# Mutational analysis of a minibinder against a DUF4303 protein

A tryptophan, with a histidine next to it, is the most distinctive residue of the site studied here on a DUF4303 domain-containing protein from Gammaproteobacteria. The binder is a helical miniprotein of 72 residues. All structures and binding outcomes come from computed models, not from measurements.

Target sequence: MFSEEKMEYCINKIEKALLEYFRSNLERLSDKEIDLIDIGVFPWHSKIEVSFYESGDSASLDDIAAWKLYDFSSMNEGHWNLGLDVAEDLSKEWDKSRDILPFLFDFSSAVTSDAVRAAIGEYKLSNNFCVQILDPDKPNSKNYCEW

Starting binder: MLTEKKEALIERYNDVMEQIPAMERDPVIERIGGPPGGHYSRTFAREAMADFSEEEIAEVLAEAQAVYEAAQ

A model of the two together, with the target as the first chain:
């Protein structure tokens, strides 16, 4: 199914959800220097996990769930309503395709948009700051985010 | 309390789990009390099984190996 309308709507919805997320968490994280943001996409469980690697964290970079700011202020706190809506859409689309790559590309497009880049830019970012989106089925996944 | 033998078993468990497709990990992750559907964590596995006996860790490892083989 190659509908331009469907693709554009999905990406725009992801973009708005990411804007809500980053804008709403800025105050709580404003004094922390951030080296890396991971956007975890898990459609089969209707989950999006946004994690921050703070400068000086002792956790291994590849052990994301051990990061001090893993899944920070997540959908589980009930304050990320647009994230819940997107996650539900992901789960429905997963049931049809069972292909992770379009989701990774869509999130990459959304997070690298001018608006979301500007929102992330309000954080205290280190010199080598990056955003990553990994394929959870690949132990040595490349970064699908073109930051 | 983790001994050298327990540490080795947990490391084998972690190595196996990383090879299982993410959506197939849930039964084993839930066995050790972890949340399904999130990122896999070697550190969580060590913390979750810190009080397991060698036999309990070996059983979890065997379950992970069976899930891995079934996913091939």
């Amino acid at each position: 199914m190659f509908s331009e309308e469907k693709m554009e709507y999905c990406i725009n919805k992801i973009e708005k959800a990411l804007l809500e997320y980053f804008r709403s968490n800025l105050e709580r994280l404003s004094d922390k220097e951030i080296d890396l943001i991971d956007i975890g996409v898990f459609p089969w469980h209707s989950k999006i996990e946004v994690s921050f690697y703070e400068s000086g964290d002792s956790a291994s970079l590849d052990d994301i769930a051990a990061w001090k700011l893993y899944d920070f202020s997540s959908m589980n706190e009930g304050h990320w309503n647009l994230g819940l809506d997107v996650a539900e859409d992901l789960s429905k689309e997963w049931d049809k395709s069972r292909d992770i790559l379009p989701f990774l590309f869509d999130f990459s497009s959304a997070v690298t948009s001018d608006a979301v880049r500007a929102a992330i830019g309000e954080y205290k970012l280190s010199n080598n700051f990056c955003v990553q989106i990994l394929d959870p089925d690949k132990p040595n996944s490349k970064n699908y985010c073109e930051w | 309390m983790l001994t050298e033998k327990k540490e080795a078993l947990i490391e084998r468990y972690n190595d196996v789990m990383e090879q299982i497709p993410a959506m197939e990990r849930d039964p084993v992750i839930e066995r050790i009390g972890g949340p399904p559907g999130g990122h896999y964590s070697r550190t969580f596995a060590r913390e979750a099984m810190a009080d397991f006996s060698e036999e309990e860790i070996a059983e979890v490892l065997a379950e992970a190996q069976a899930v891995y083989e079934a996913a091939q």

The starting binder meets the target in two patches. In helix 2, A22 rests against target W44 and P136 and hydrogen-bonds through its backbone to target D137, M23 lies against target W44 and W94, and D26 hydrogen-bonds to target H45. In the following loop, H39 bonds to target D38 and contacts target F42 and I64, while binder S41 and T43, the latter in helix 3, both bond to target D63. Each variant is built on and compared with the best design so far, called the parent.

## 1. D26->Q, G38->E, H39->F, S41->I

Combining D26->Q in helix 2 with the loop mutations G38->E, H39->F and S41->I is likely a setback. The variant cannot be placed reliably on the target. Phenylalanine and isoleucine lack the polar groups that bond to target D38 and D63, and the new glutamate would lie near the like-charged target E49. Any of these could contribute.

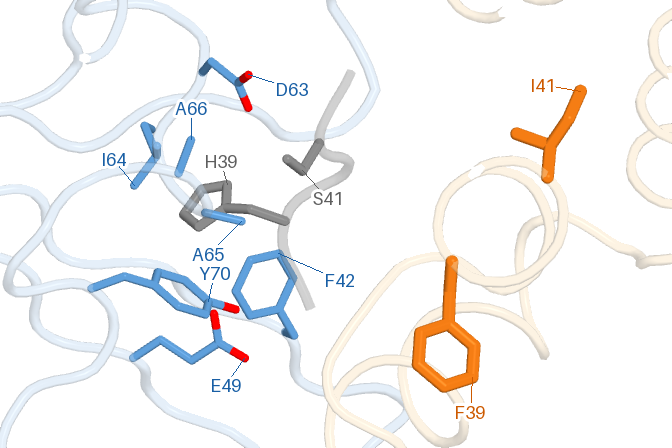
H39->F and S41->I overlaid on the parent's pose near target F42, D63 and I64, with old side chains gray, new ones orange and target residues blue. Here and below, any dashes link polar atoms that lie close in one sampled model; the discussion ignores those that don't recur across predictions.

## 2. M23->I

As a result of M23->I in helix 2, predicted affinity is lost. The parent's methionine lies against target W44 and W94, whereas the variant has no dependable pose. Hydrophobicity alone seems insufficient: isoleucine is shorter and branches near the backbone, so it may fit the two indole rings poorly.

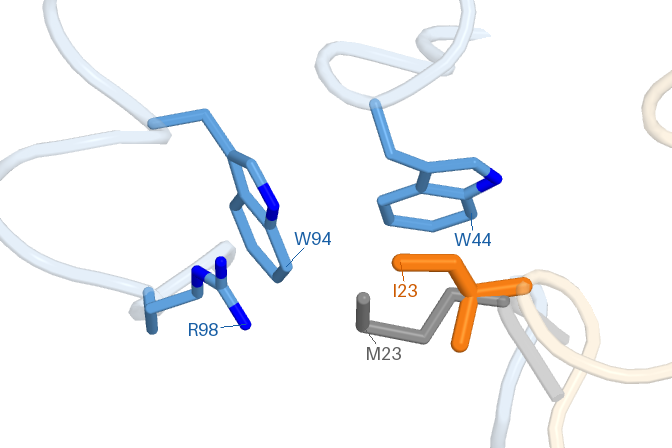
M23->I beside target W44, W94 and R98.

## 3. K6->Q

Predicted binding with K6->Q in helix 1 improves greatly, and this variant becomes the parent. Neither lysine nor glutamine has a lasting contact with the target, although binder P36 now rests against target H45. The effect appears indirect, and the contacts do not account for its size.

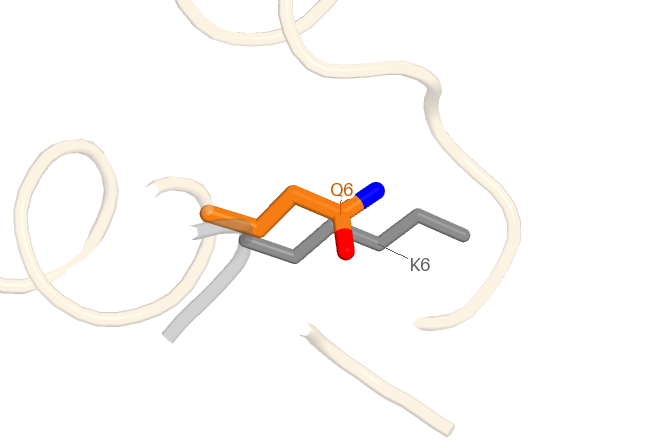
K6->Q, with no target residue close enough to draw.

## 4. E18->T, A22->G, D26->E, G38->S

Introducing E18->T, A22->G, D26->E and G38->S sharply decreases predicted affinity. The mutations span helices 1 and 2 and the loop, and no reliable complex emerges. Glutamate keeps the charge of binder D26, but its extra length may spoil the bond to target H45, while serine may restrict a loop shape that glycine allows. The individual effects are not separated.

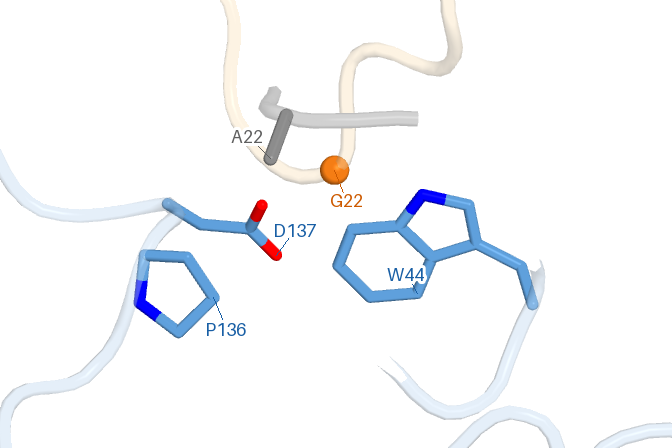
A22->G overlaid on the parent's pose, with target W44, P136 and D137.

## 5. E18->K, A22->Q, P36->A

The modelled interface with E18->K, A22->Q and P36->A is likely far worse than the parent's. The variant's placement is uncertain. Glutamine may be too large for the spot that binder A22 occupies against target W44 and P136. The loop also loses the rigid proline that meets target H45, and helix 1 reverses a charge near target P139.

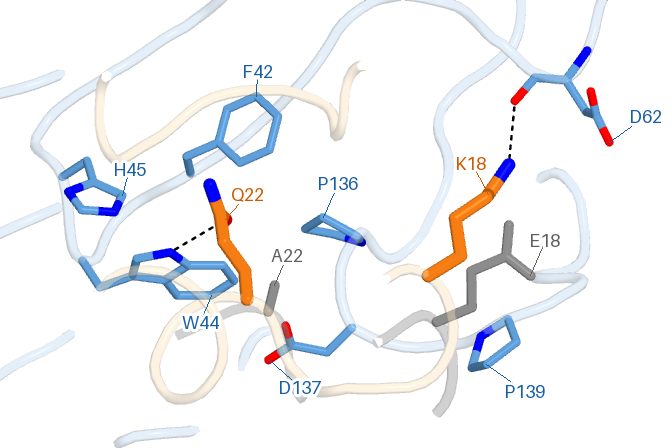
A22->Q and E18->K near target W44, P136, D137 and P139.

## 6. M23->S, P27->K, G38->A

With M23->S and P27->K in helix 2 and G38->A in the loop, the binder is expected to bind much less tightly. It finds no convincing pose. Serine is probably too small and polar to replace methionine against target W44 and W94. Binder P27 has no regular target contact and G38 only slight ones, but both could shape the backbone.

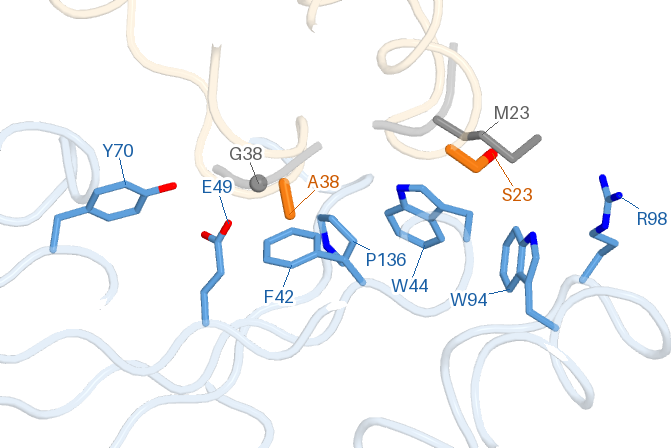
M23->S and G38->A with target W44, W94, F42 and E49.

## 7. P36->K, G38->N, S41->E, R42->E

The set P36->K, G38->N, S41->E and R42->E, running from the loop into helix 3, is likely a major setback. Its contacts cannot be assigned reliably. In the parent, S41 bonds to target D63 and R42 grazes it, so two glutamates here could repel that aspartate. Replacing both a proline and a glycine may also reshape the loop.

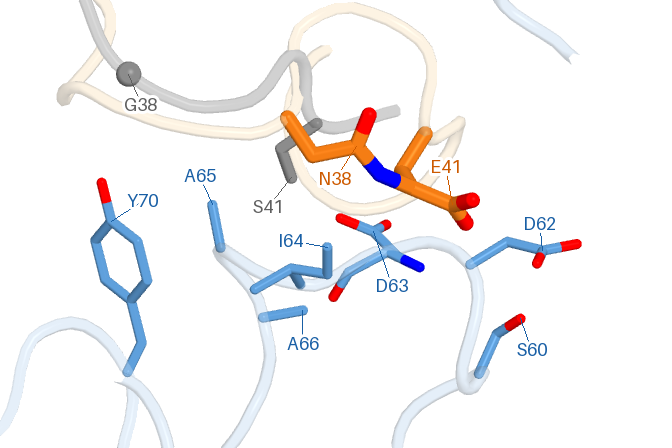
S41->E and G38->N overlaid on the parent's pose near target D63, A65 and Y70.

## 8. Q19->A, P21->R, A22->S, D26->R

As a result of Q19->A, P21->R, A22->S and D26->R, in and just before helix 2, much of the predicted affinity is lost. No trustworthy pose remains. Binder Q19 and P21 only skim the target, which makes the other two mutations the more obvious suspects. Serine brings a hydroxyl to the nonpolar contact with target W44 and P136, and arginine replaces the short acidic partner of target H45.

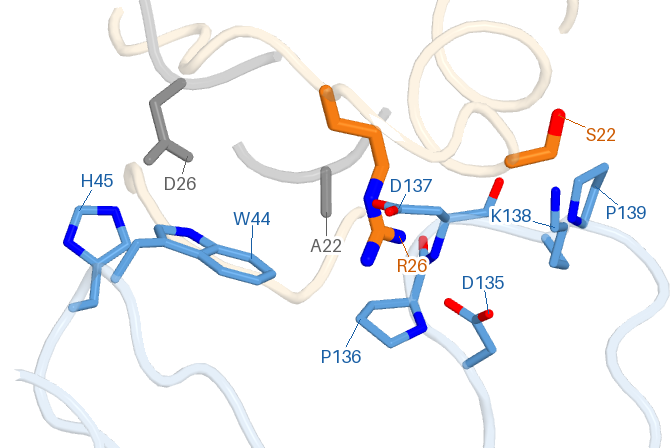
A22->S and D26->R overlaid on the parent's pose, with target W44, H45, P136 and D137.

## 9. P35->Y, F44->R, A71->L

Modelled binding with P35->Y, F44->R and A71->L improves, and all three pass into the new parent. In helix 3, binder F44 has no lasting target contact, but the arginine lies against target A65 and hydrogen-bonds to its backbone. A long hydrogen-bond donor suits an exposed stretch of backbone, making this a plausible, though not isolated, source of the gain. Binder Y35 in the loop only brushes target A65, and L71 in helix 4 stays out of the interface.

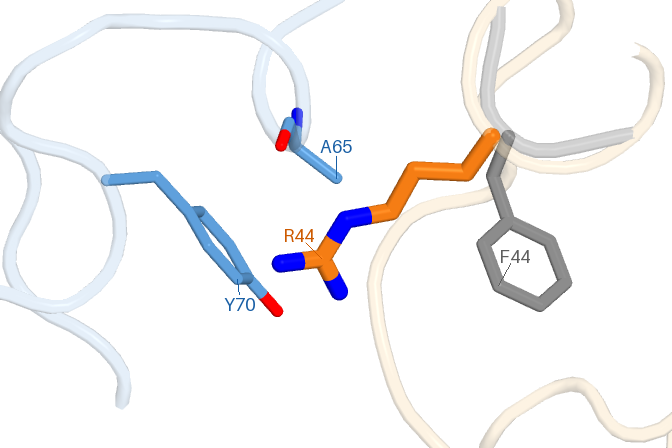
F44->R with target A65 and Y70.

## 10. P21->G, A22->S, Y40->H

Introducing P21->G, A22->S and Y40->H greatly decreases computed affinity. The binder has no well-defined position on the target. Glycine may loosen the entry to helix 2, and serine again adds polarity beside target W44 and P136. Binder Y40, in the loop, has only a marginal contact with target D63 to lose.

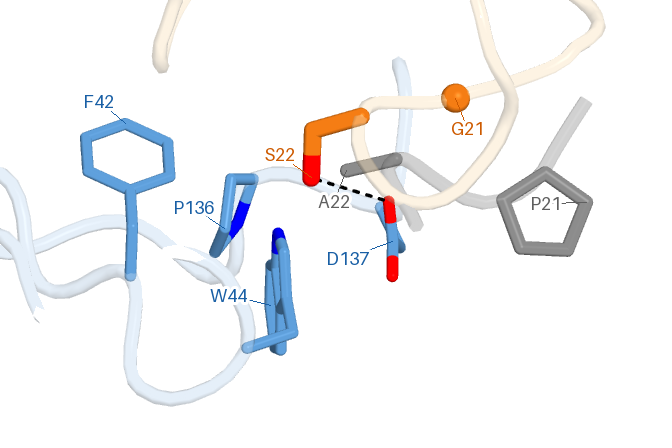
A22->S and P21->G near target W44, P136 and D137.

## 11. A22->G

The modelled interface with A22->G alone is likely about equal to that of the parent, which is retained. Glycine gives up the contacts with target W44 and P136 but keeps the backbone bond to target D137. New contacts may compensate: binder P21 meets target D137, M23 reaches target R98, and D26 bonds to target W44. This mutation by itself therefore does not explain the loss in variant 4.

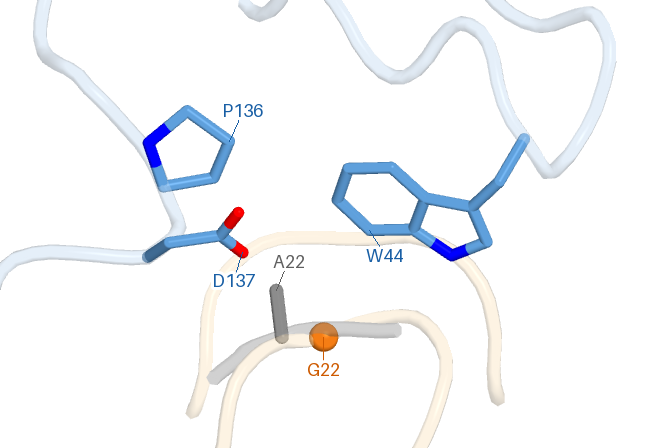
A22->G beside target W44, P136 and D137.

## 12. Y35->F, R42->E, T43->S

With Y35->F in the loop and R42->E and T43->S in helix 3, the binder is expected to bind less tightly. Serine preserves both hydrogen bonds to target D63 but lacks threonine's methyl group and loses the contact with target A66. Binder E42 brings a negative charge to the edge of target D63, and F35 no longer brushes target A65. Lost packing and repulsion are both plausible causes.

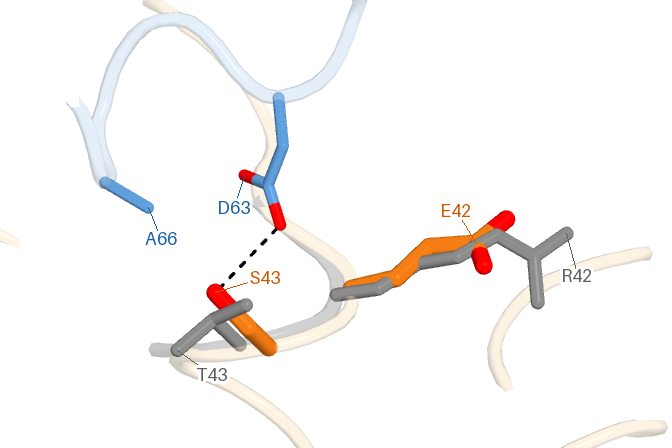
T43->S and R42->E with target D63 and A66.

## 13. R25->L, D26->N, G37->S

Combining R25->L and D26->N in helix 2 with G37->S in the loop is likely a setback. Asparagine still lies against target H45 but no longer hydrogen-bonds to it, suggesting that the carboxylate is the better partner. Leucine loses the arginine's slight contact with target P136. Binder S37 gains a contact with target Y70, apparently too little to compensate.

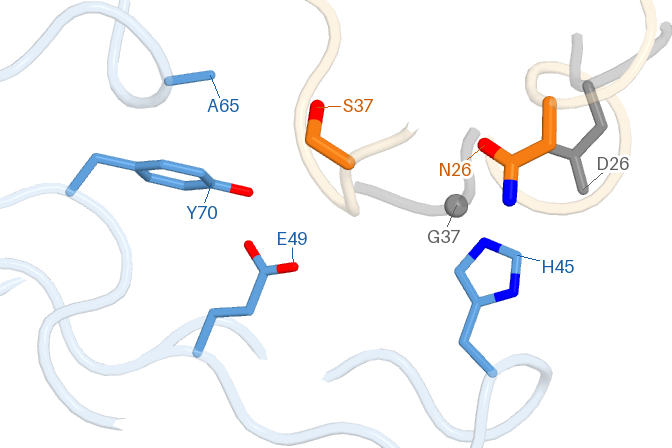
G37->S and D26->N near target H45 and Y70, with the parent overlaid on the variant's pose.

## 14. Y13->F, E30->D, Y40->F, A45->T

As a result of Y13->F, E30->D, Y40->F and A45->T, predicted affinity is gained, and all four are carried forward. Binder F40 in the loop grazes target D63 just as the tyrosine does. The other three, in helices 1, 2 and 3, have no persistent target contact before or after. Contacts at these positions do not explain the gain.

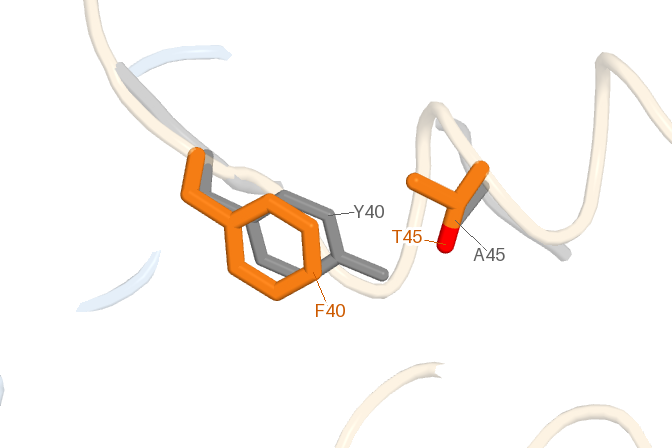
Y40->F and A45->T, with no target residue close enough to draw.

## 15. T3->S, V28->F, A58->E

Predicted binding with T3->S near the N-terminus, V28->F in helix 2 and A58->E in helix 4 worsens. None of these positions engages the target in either design, yet binder T43 loses its contact with target A66. A small shift within the binder may be reaching the interface, but its source is unclear.

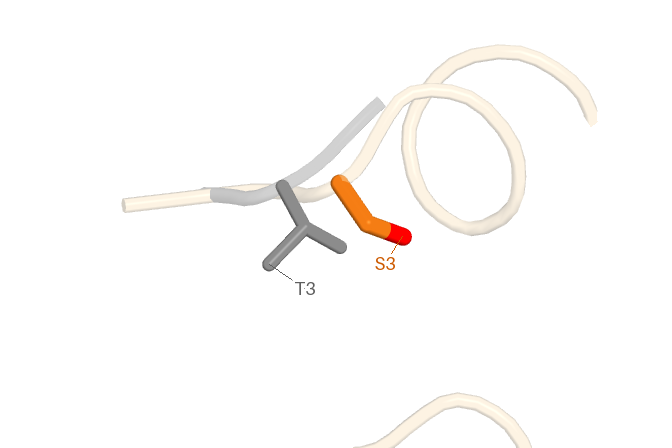
T3->S, with no target residue within drawing range.

## 16. E18->W, P21->K, R25->V, H39->V

Introducing E18->W, P21->K, R25->V and H39->V strongly decreases predicted affinity. The variant has no reliable pose. In the parent's loop, H39 bonds to target D38 and sits against target F42, I64 and Y70, and valine offers neither its ring nor its polar nitrogens. Valine also cannot reproduce the side-chain bond that binder R25 now makes to the backbone of target P136. These losses probably matter more than the changes at the peripheral binder E18 and P21.

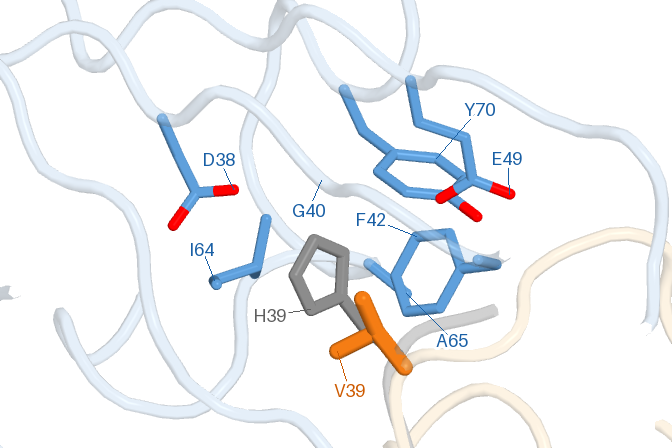
H39->V among target D38, F42, I64 and Y70.

## 17. M23->F, G38->N, R44->Q

The modelled interface with M23->F, G38->N and R44->Q is likely worse than the parent's. Binder F23 keeps both target tryptophans and adds target R98. In the loop, N38 retains glycine's backbone bond to target E49 and adds packing on target F42 and hydrogen bonds to target H45, E49 and Y70. Binder Q44 touches target A65 but loses the bond to its backbone. That loss, or strain from the larger residues at binder positions 23 and 38, may outweigh the added contacts.

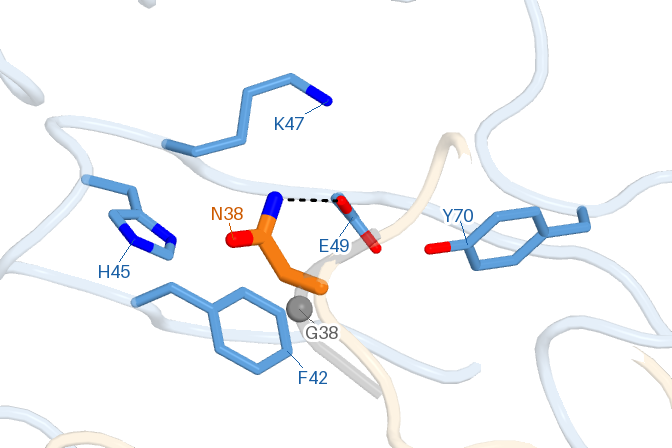
G38->N with target F42, H45, E49 and Y70.

## 18. T3->S, Y35->I, T43->E

With T3->S, Y35->I and T43->E, the binder is expected to bind about as tightly, and the parent is kept. Binder positions 3 and 35 remain outside the interface. In helix 3, E43 keeps the backbone bond to target D63 and the contact with target A66, but trades the side-chain bond for a like charge near that aspartate. Binder G38 also loses its bond to target E49. New bonds from binder D26 to target W44 and from the R42 backbone to target D63, plus P36 resting on target H45, may offset these costs.

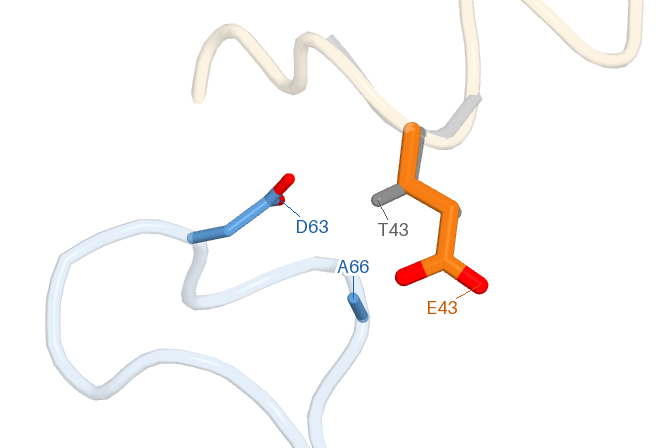
T43->E beside target D63 and A66.

## The final design and what the target favors

The best design is variant 14, which carries K6->Q, Y13->F, E30->D, P35->Y, Y40->F, F44->R, A45->T and A71->L. It is predicted to bind far better than the starting binder, and its interface is modelled with confidence.

Final binder: MLTEKQEALIERFNDVMEQIPAMERDPVIDRIGGYPGGHFSRTRTREAMADFSEEEIAEVLAEAQAVYEALQ

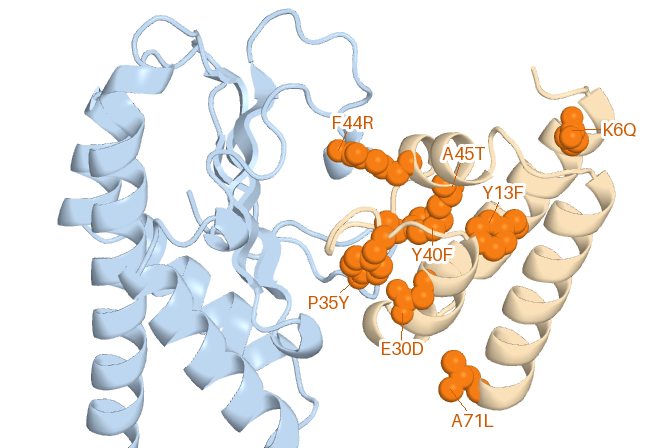
The final complex, with the target pale blue, the binder pale orange and side chains that differ from the start as orange spheres.

The predictions favor preserving both original patches. In binder helix 2, they favor alanine at 22 against target W44 and P136, with glycine tolerated, and a flexible methionine at 23 against target W44 and W94. Arginine at 25 reaches the backbone of target P136, and aspartate at 26 pairs with target H45.

In the binder's loop and helix 3, they favor glycine at 38 beside target E49, and histidine at 39 to bond to target D38 amid hydrophobic neighbors. Serine at 41 and threonine at 43 supply hydrogen bonds to target D63, although the backbone bond and the contact with target A66 may matter more at 43 than the hydroxyl. Arginine at 44 extends this patch to the backbone of target A65.

The predictions disfavor isoleucine at binder position 23. On the weaker evidence of combined mutations, they also disfavor larger or polar side chains at 22, replacement of D26, G38 or H39, and acidic residues at 41 and 42. Additional contacts do not guarantee better predicted binding, and positions outside the interface deserve testing, since the largest predicted gain comes from one of them.